Client: The target is an ATP-binding protein from Mycobacteriales, and the site is a mostly helical surface.

Target sequence: MTGVGKIEELERNSGAPVELRVVADAEQLPVVRAVAETLAVLGDFTLDDIADIKLVVDEVCSELIAGALPGAELTCAFTVSDVGIRISSSSVLVADQVPKSDSFGWHVLQTLTDSIAMSEQSTPDGTSVSVDVVKRRSNT

Starting minibinder, 63 residues: SRFEIKMKFFAYKLFLKGKSKKEVLEEAIRIAPFADEKEIEKLVKEGGPEAIEKMKKEFKKLL

Here is the predicted structure of the unmutated complex.
């Protein structure tokens, strides 16, 4: 099953996403992690999955914040379903600060998630970057 | 540090997938060329199943 198939499956079986918008500032990371943890707890994820979800959010959002333009916002959308959780994170970055897919952090994200994809679009003011991850529920 | 925590989680997930210590070490060195190989070996050893619970407690305190 491809990554596209996993995304479609989650969307079919889920309700409206929970969206969070904060200033792209490292001081906001505890807020983003707390939201992610709360949603994972309410979604009955295992303790191991919750730890993975928190680390995923921390890594993705740290990378986006580190490259964000002054005054840019960080937006996260969380979609929880019976299959797992999808996390879509985005901001506007300085062009040469876009996360690299061969970085250590990206490799860590690949091991923590079932799929990860990044898209970027250049604009006159900066580069719009979106990172989409999917984490399926662990079977116990 | 964040690098150490992430490397330990990386190693742990590979061990869960059934990778051998040699395989995990090779992958860890490949993805972290900036780090000392002996440090990576120490961190991979610390990412084993017995050590993971201690690491989760440290991670909760950090987060």
């Amino acid at each position: 099953m491809t990554g596209v198939g996993k995304i479609e499956e989650l969307e079919r079986n889920s309700g409206a996403p929970v969206e969070l918008r904060v200033v792209a500032d490292a001081e906001q990371l505890p807020v983003v992690r707390a939201v992610a943890e709360t949603l994972a707890v309410l979604g009955d994820f295992t303790l191991d999955d919750i730890a993975d979800i928190k680390l995923v959010v921390d890594e993705v959002c740290s990378e986006l914040i580190a490259g964000a333009l002054p005054g840019a916002e960080l937006t996260c959308a969380f979609t929880v379903s019976d299959v797992g959780i999808r996390i879509s994170s985005s901001s506007v970055l300085v062009a040469d600060q876009v996360p690299k897919s061969d970085s250590f952090g990206w490799h860590v994200l690949q091991t923590l998630t079932d799929s990860i994809a990044m898209s970027e679009q250049s604009t006159p003011d900066g580069t719009s970057v979106s990172v989409d991850v999917v984490k399926r529920r662990s079977n116990t | 540090s964040r690098f150490e925590i992430k490397m330990k989680f990386f190693a742990y997930k590979l061990f869960l997938k059934g990778k051998s210590k040699k395989e995990v070490l090779e992958e860890a060195i490949r993805i972290a060329p900036f780090a000392d190989e002996k440090e990576i070996e120490k961190l991979v050893k610390e990412g084993g199943p017995e050590a993971i619970e201690k690491m989760k407690k440290e991670f909760k305190k950090l987060l």

Consultant: The target offers acidic D48, D52, D58 and E59 around L55, and a largely nonpolar patch of F104, H107, V108, T111 and L112. Every structure and binding outcome here is predicted rather than measured.

Client: The starting binder is our baseline. Its R30 grazes target H107, and its A32 grazes target F104. What do R30→K and A32→G do?

Consultant: Computed binding goes down sharply, and the mutant cannot be placed reliably on the target. Glycine may loosen the loop after helix 2, but either mutation could be responsible. Neither is kept.

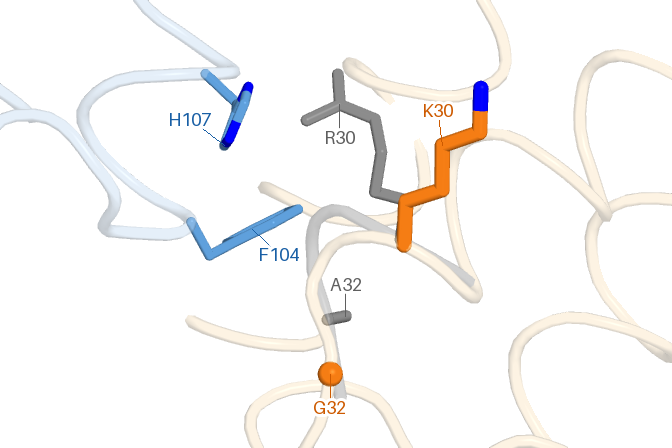
R30→K and A32→G beside target F104 and H107, with old side chains gray, new ones orange and target residues blue. The close-ups each come from a single predicted structure, whose polar contacts are dashed; some don't hold up in repeat predictions, and the text doesn't count them.

Client: How about M7→Q with R30→M? In helix 1, M7 rests against target F104, while R30 skims target H107.

Consultant: There is a large fall in computed binding, with no trustworthy bound arrangement, so the baseline stays. Polar glutamine may suit the aromatic ring poorly, though both mutants so far also remove R30.

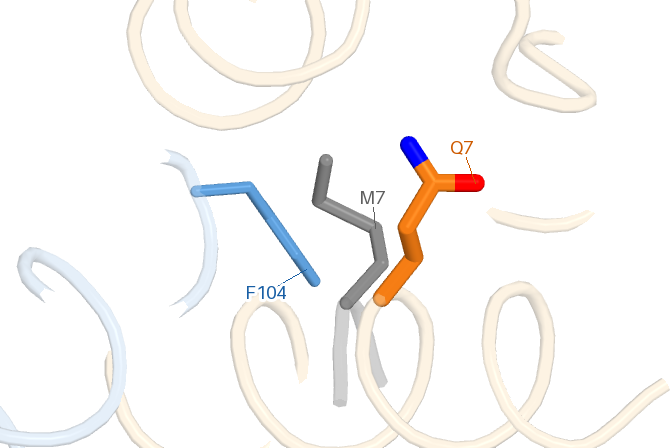
M7→Q beside target F104.

Client: Take K6→L and K60→R. In helix 1, K6 lies against target L55, F104 and V108 and forms a salt bridge with E59. K60, in helix 3, has no lasting contact.

Consultant: Computed binding goes up, making this the baseline. L6 gives up the salt bridge but keeps the nonpolar contacts, R60 brushes target E37 and K54, and A32 settles against target F104. Leucine plausibly suits these greasy surroundings better than a charge does, although its effect is not isolated.

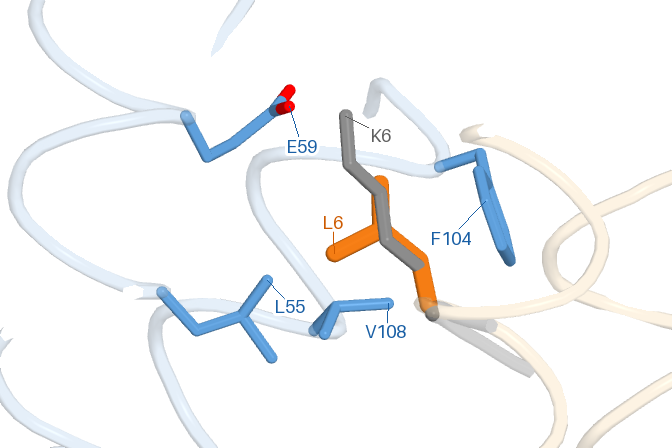
K6→L among target L55, E59, F104 and V108.

Client: What about I5→K, F59→K and R60→K? I5 grazes target L55. In helix 3, F59 leans on target K54 and L55, and R60 brushes target E37 and K54.

Consultant: They send computed binding down and are dropped. K5 lies against target L55, but K59 and K60 make no lasting contact, and binder L63 leaves target R33. Losing the aromatic cover at position 59 is one likely cost.

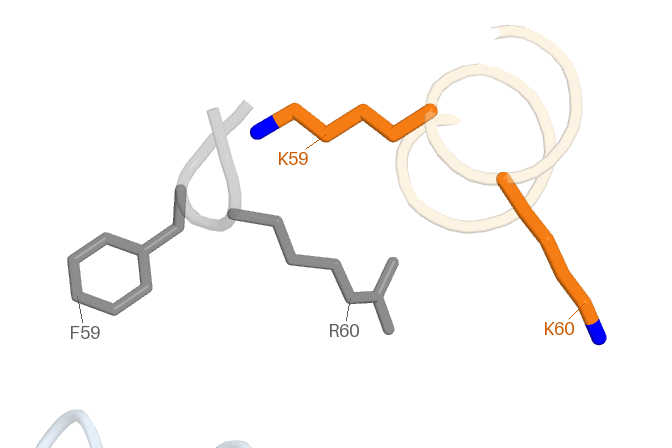
F59→K and R60→K, with the old binder laid onto the new pose and no target residue near enough to draw.

Client: And F9→R with G48→L? F9, in helix 1, sits against target L55, while G48 in helix 3 has no regular target partner.

Consultant: Computed binding goes up a great deal, and both join the baseline. R9 still touches target L55, adding salt bridges to D48 and D52 and a hydrogen bond to the D48 backbone. Some contacts lapse, including binder K56's bridge to target D48. Arginine seems suited to this boundary, with its stem beside leucine and its tip among acids, though L48 might also help by stabilizing its helix.

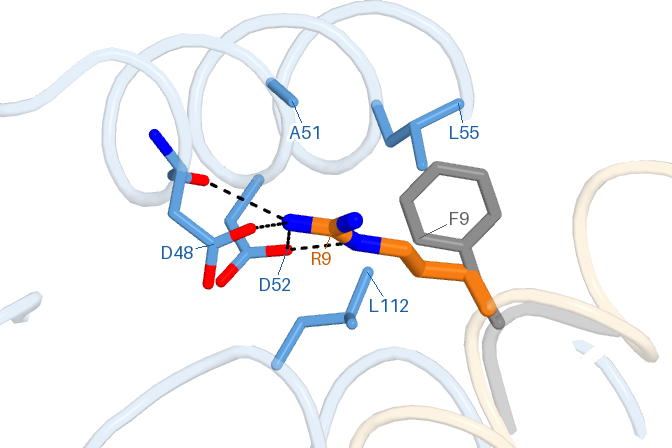
F9→R among target D48, A51, D52, L55 and L112.

Client: What follows from K21→E in helix 2, with G47→A and K57→E in helix 3? None of the old residues touches the target consistently.

Consultant: Up goes computed binding, so all three are carried forward. The new residues also stay off the interface, but binder R2 now nestles against target D58 and E59 and hydrogen-bonds to the D58 backbone. Contacts at the mutated positions don't explain the gain; a steadier helix or altered overall charge might.

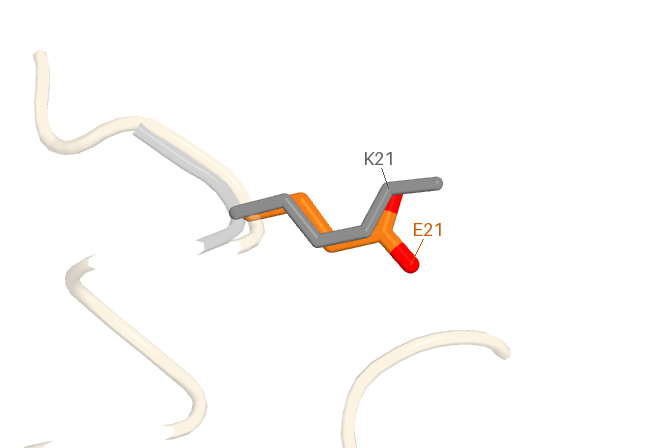
K21→E, with no target residue near enough to draw.

Client: Consider F3→L and F10→V in helix 1. F3 meets target F104, and F10 covers target V108 and T111.

Consultant: This mutant takes computed binding down, and the baseline holds. L3 and V10 keep the same partners, while R2 loses its close fit and backbone hydrogen bond. Smaller side chains may fill the patch less well, and valine is a poor helix former.

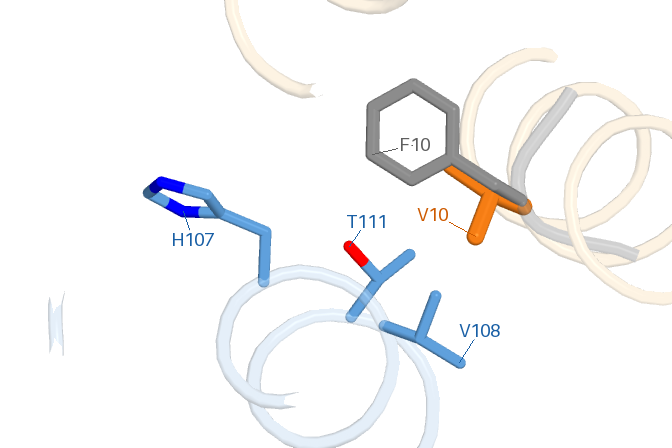
F10→V beside target H107, V108 and T111.

Client: What of R2→M and L14→I, both in helix 1? R2 forms salt bridges with target D58 and E59, and L14 just reaches target T111.

Consultant: Computed binding goes down, so neither is kept. M2 only skims the acids, I14 still grazes target T111, and binder Y12 and K54 no longer rest against target D48. The likeliest cost is that neutral methionine cannot replace arginine's charge pairing.

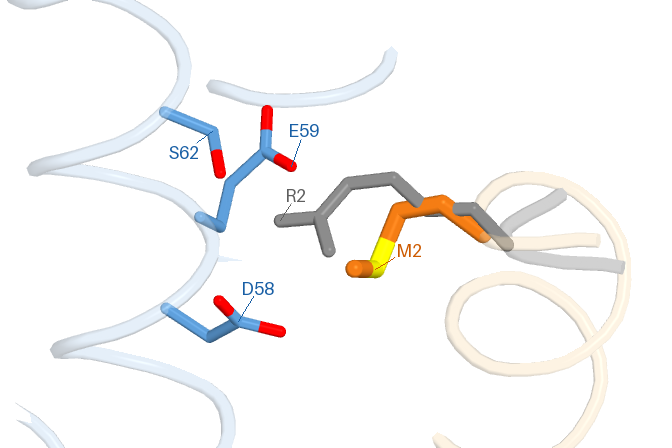
R2→M beside target D58, E59 and S62.

Client: Suppose we combine L6→K, R9→M and R60→L. L6 touches target F104 and V108. R9 bridges target D48 and D52 and lies against L55 and L112. R60 now has no stable contact.

Consultant: Down goes computed binding, by a wide margin, and the baseline is unchanged. K6 regains its bridge to target E59, and L60 stays off the interface. M9 keeps target L55 and L112 but loses the acids, suggesting that nonpolar contact alone is insufficient there. The restored lysine may share the blame.

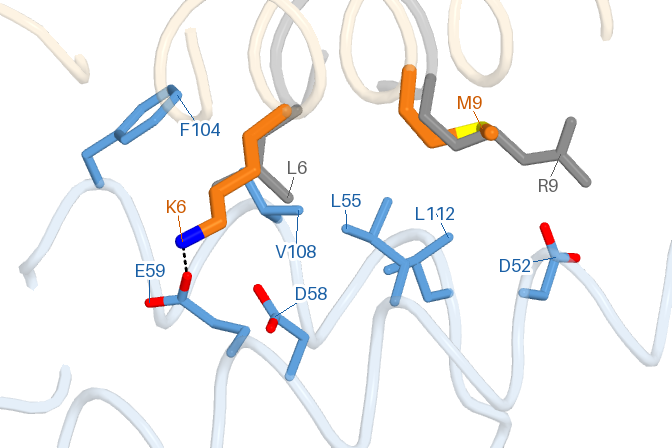
R9→M and L6→K among target D52, L55, D58, E59, F104, V108 and L112.

Client: How do K13→R, A32→Q and K54→Q fare? K13, in helix 1, bridges target D52 and touches T111 and L112, close to the target's positive K135. A32 meets target F104, and binder K54 meets target D48.

Consultant: Computed binding moves down, and they are discarded. R13 adds a bridge to target D48 and both glutamines keep the old partners, but binder F34 leaves target F104. A bulkier residue 32 may disturb the loop; the extra salt bridge is no guarantee of a gain.

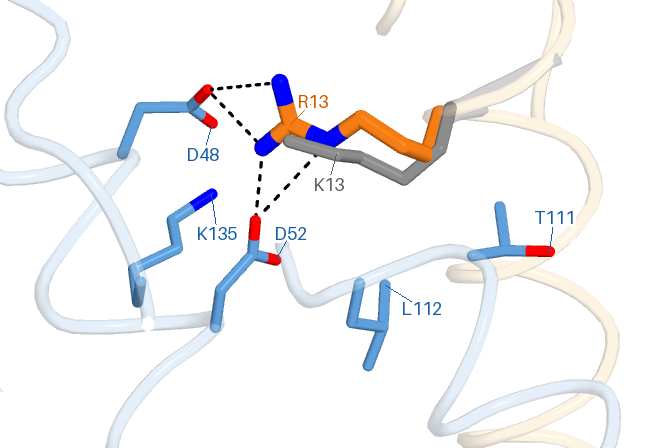
K13→R among target D48, D52, T111, L112 and K135.

Client: And L6→E with R9→K? L6 sits against target F104 and V108, while R9 pairs with target D48 and D52.

Consultant: Computed binding drops steeply, and no dependable pose emerges. We keep the baseline. Glutamate probably fits badly between nonpolar residues and target E59, and lysine lacks arginine's broad hydrogen-bonding tip, but these effects cannot be separated.

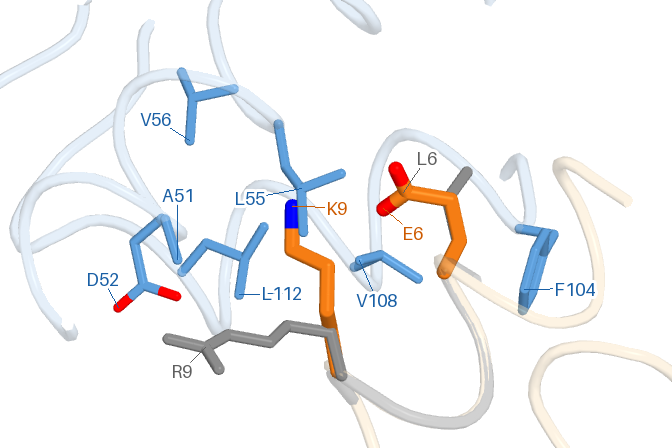
R9→K and L6→E laid onto the earlier design's pose, among target A51, D52, L55, V56, F104, V108 and L112.

Client: What happens with F3→I and K13→H? F3 contacts target F104, and K13 has its salt bridge to target D52.

Consultant: The pair brings computed binding down and is not kept. I3 still meets target F104, and H13 trades the bridge for a hydrogen bond. In the binder's loop, P33 replaces A32 and F34 against target F104. Weaker charge pairing or the missing ring at position 3 could account for it.

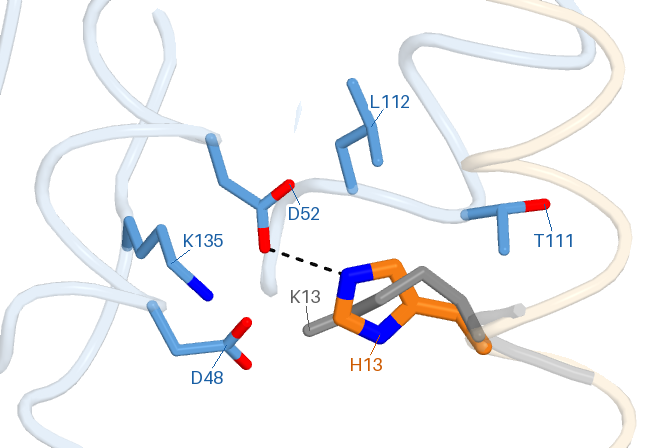
K13→H among target D48, D52, T111, L112 and K135.

Client: Take R2→H with I31→S. R2 engages target D58 and E59, and I31, in helix 2, rests on target F104 and H107.

Consultant: Computed binding goes far down, so the baseline stands. H2 hydrogen-bonds to target E59 but forms no salt bridge. S31 keeps its neighbours, yet offers much less nonpolar surface. Both losses plausibly matter.

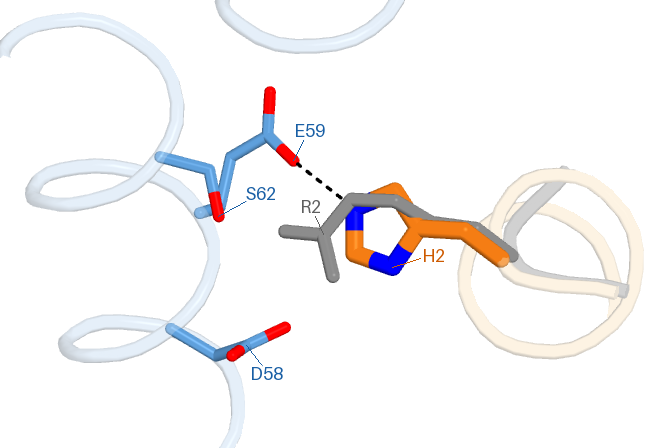
R2→H beside target D58, E59 and S62.

Client: How about F10→L and Y12→E? F10 covers target V108 and T111, while Y12, also in helix 1, leans on target D48 and hydrogen-bonds to it.

Consultant: Together they push computed binding down heavily, and neither stays. L10 retains its partners, but E12 loses target D48, and R2's fit loosens. Repulsion between acids may compound the loss of the ring at position 10.

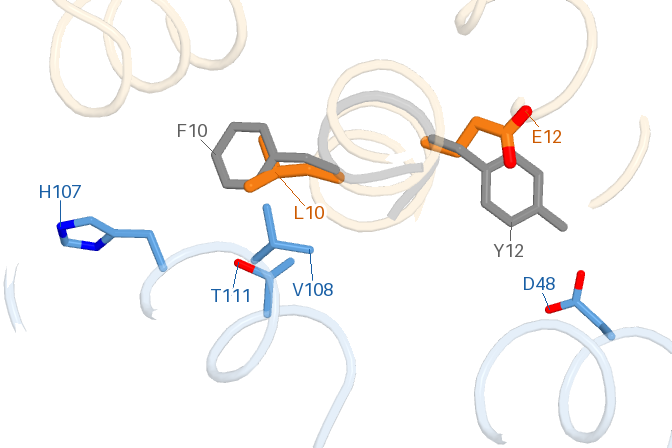
F10→L and Y12→E with target D48, H107, V108 and T111.

Client: What about L14→T, I31→N and K54→Y? L14 grazes target T111, I31 touches target F104 and H107, and binder K54, in helix 3, meets target D48.

Consultant: Computed binding is down substantially, leaving the baseline in place. T14 remains marginal, N31 keeps target H107 but loses F104, and Y54 has no lasting contact. Both mutants with a polar residue 31 do badly, which suggests a nonpolar preference, though each carries other mutations.

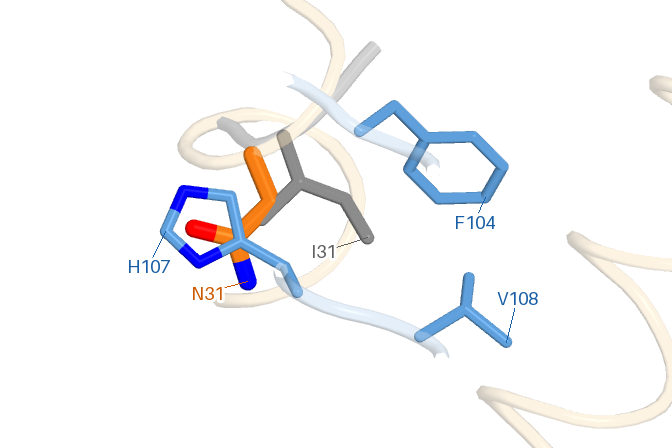
I31→N beside target F104, H107 and V108.

Client: And L16→F with F34→Y? L16, in helix 1, brushes target D48, and F34, in the loop, lies against target F104.

Consultant: Here computed binding goes down, and both are dropped. Neither new ring holds a target contact. Tyrosine's hydroxyl may be awkward in this nonpolar corner, although F16 could contribute.

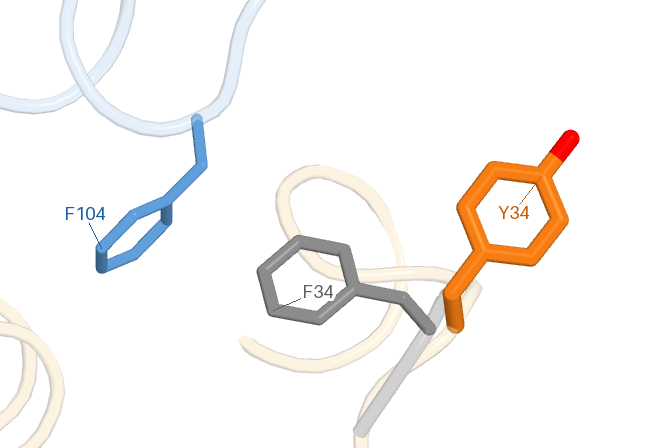
F34→Y beside target F104.

Client: Which design comes out best overall?

Consultant: The one carrying K6→L, F9→R, K21→E, G47→A, G48→L, K57→E and K60→R. Its computed binding is far above the start's, and its interface is predicted with confidence.

Final sequence: SRFEILMKRFAYKLFLKGKSEKEVLEEAIRIAPFADEKEIEKLVKEALPEAIEKMKEEFRKLL

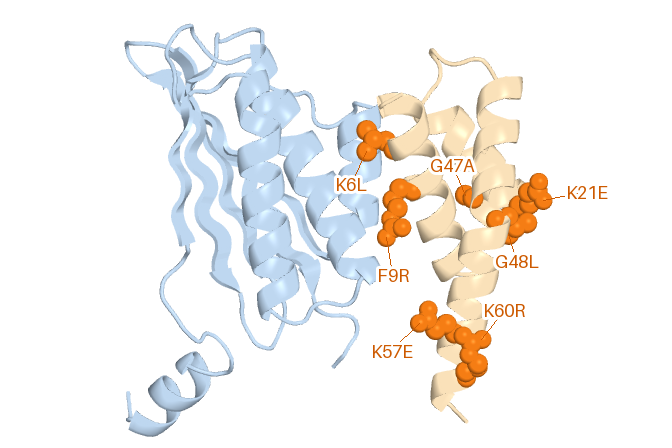
The whole final complex, with the target pale blue, the binder pale orange and side chains that differ from the start as orange spheres.

Client: So what does this target want from a binder?

Consultant: The predictions favor a helix 1 that combines positive and nonpolar side chains. R2 pairs with target D58 and E59, R9 with target D48 and D52, and K13 with target D52, while Y12 hydrogen-bonds to target D48. Binder F3, L6 and M7 gather around target F104, helped by I31, A32 and F34 from helix 2 and the loop. F10 covers target V108 and T111, and I5 meets target L55.

Because the mutations come in groups, individual preferences are inferences. They point to arginine at 2 and 9, lysine at 13, leucine at 6, isoleucine at 31 and phenylalanine at 3, 10 and 34. They argue against acids at 6 or 12, polar replacements around target F104, smaller side chains at 3 and 10, and removing the positive charges that face the target's acids.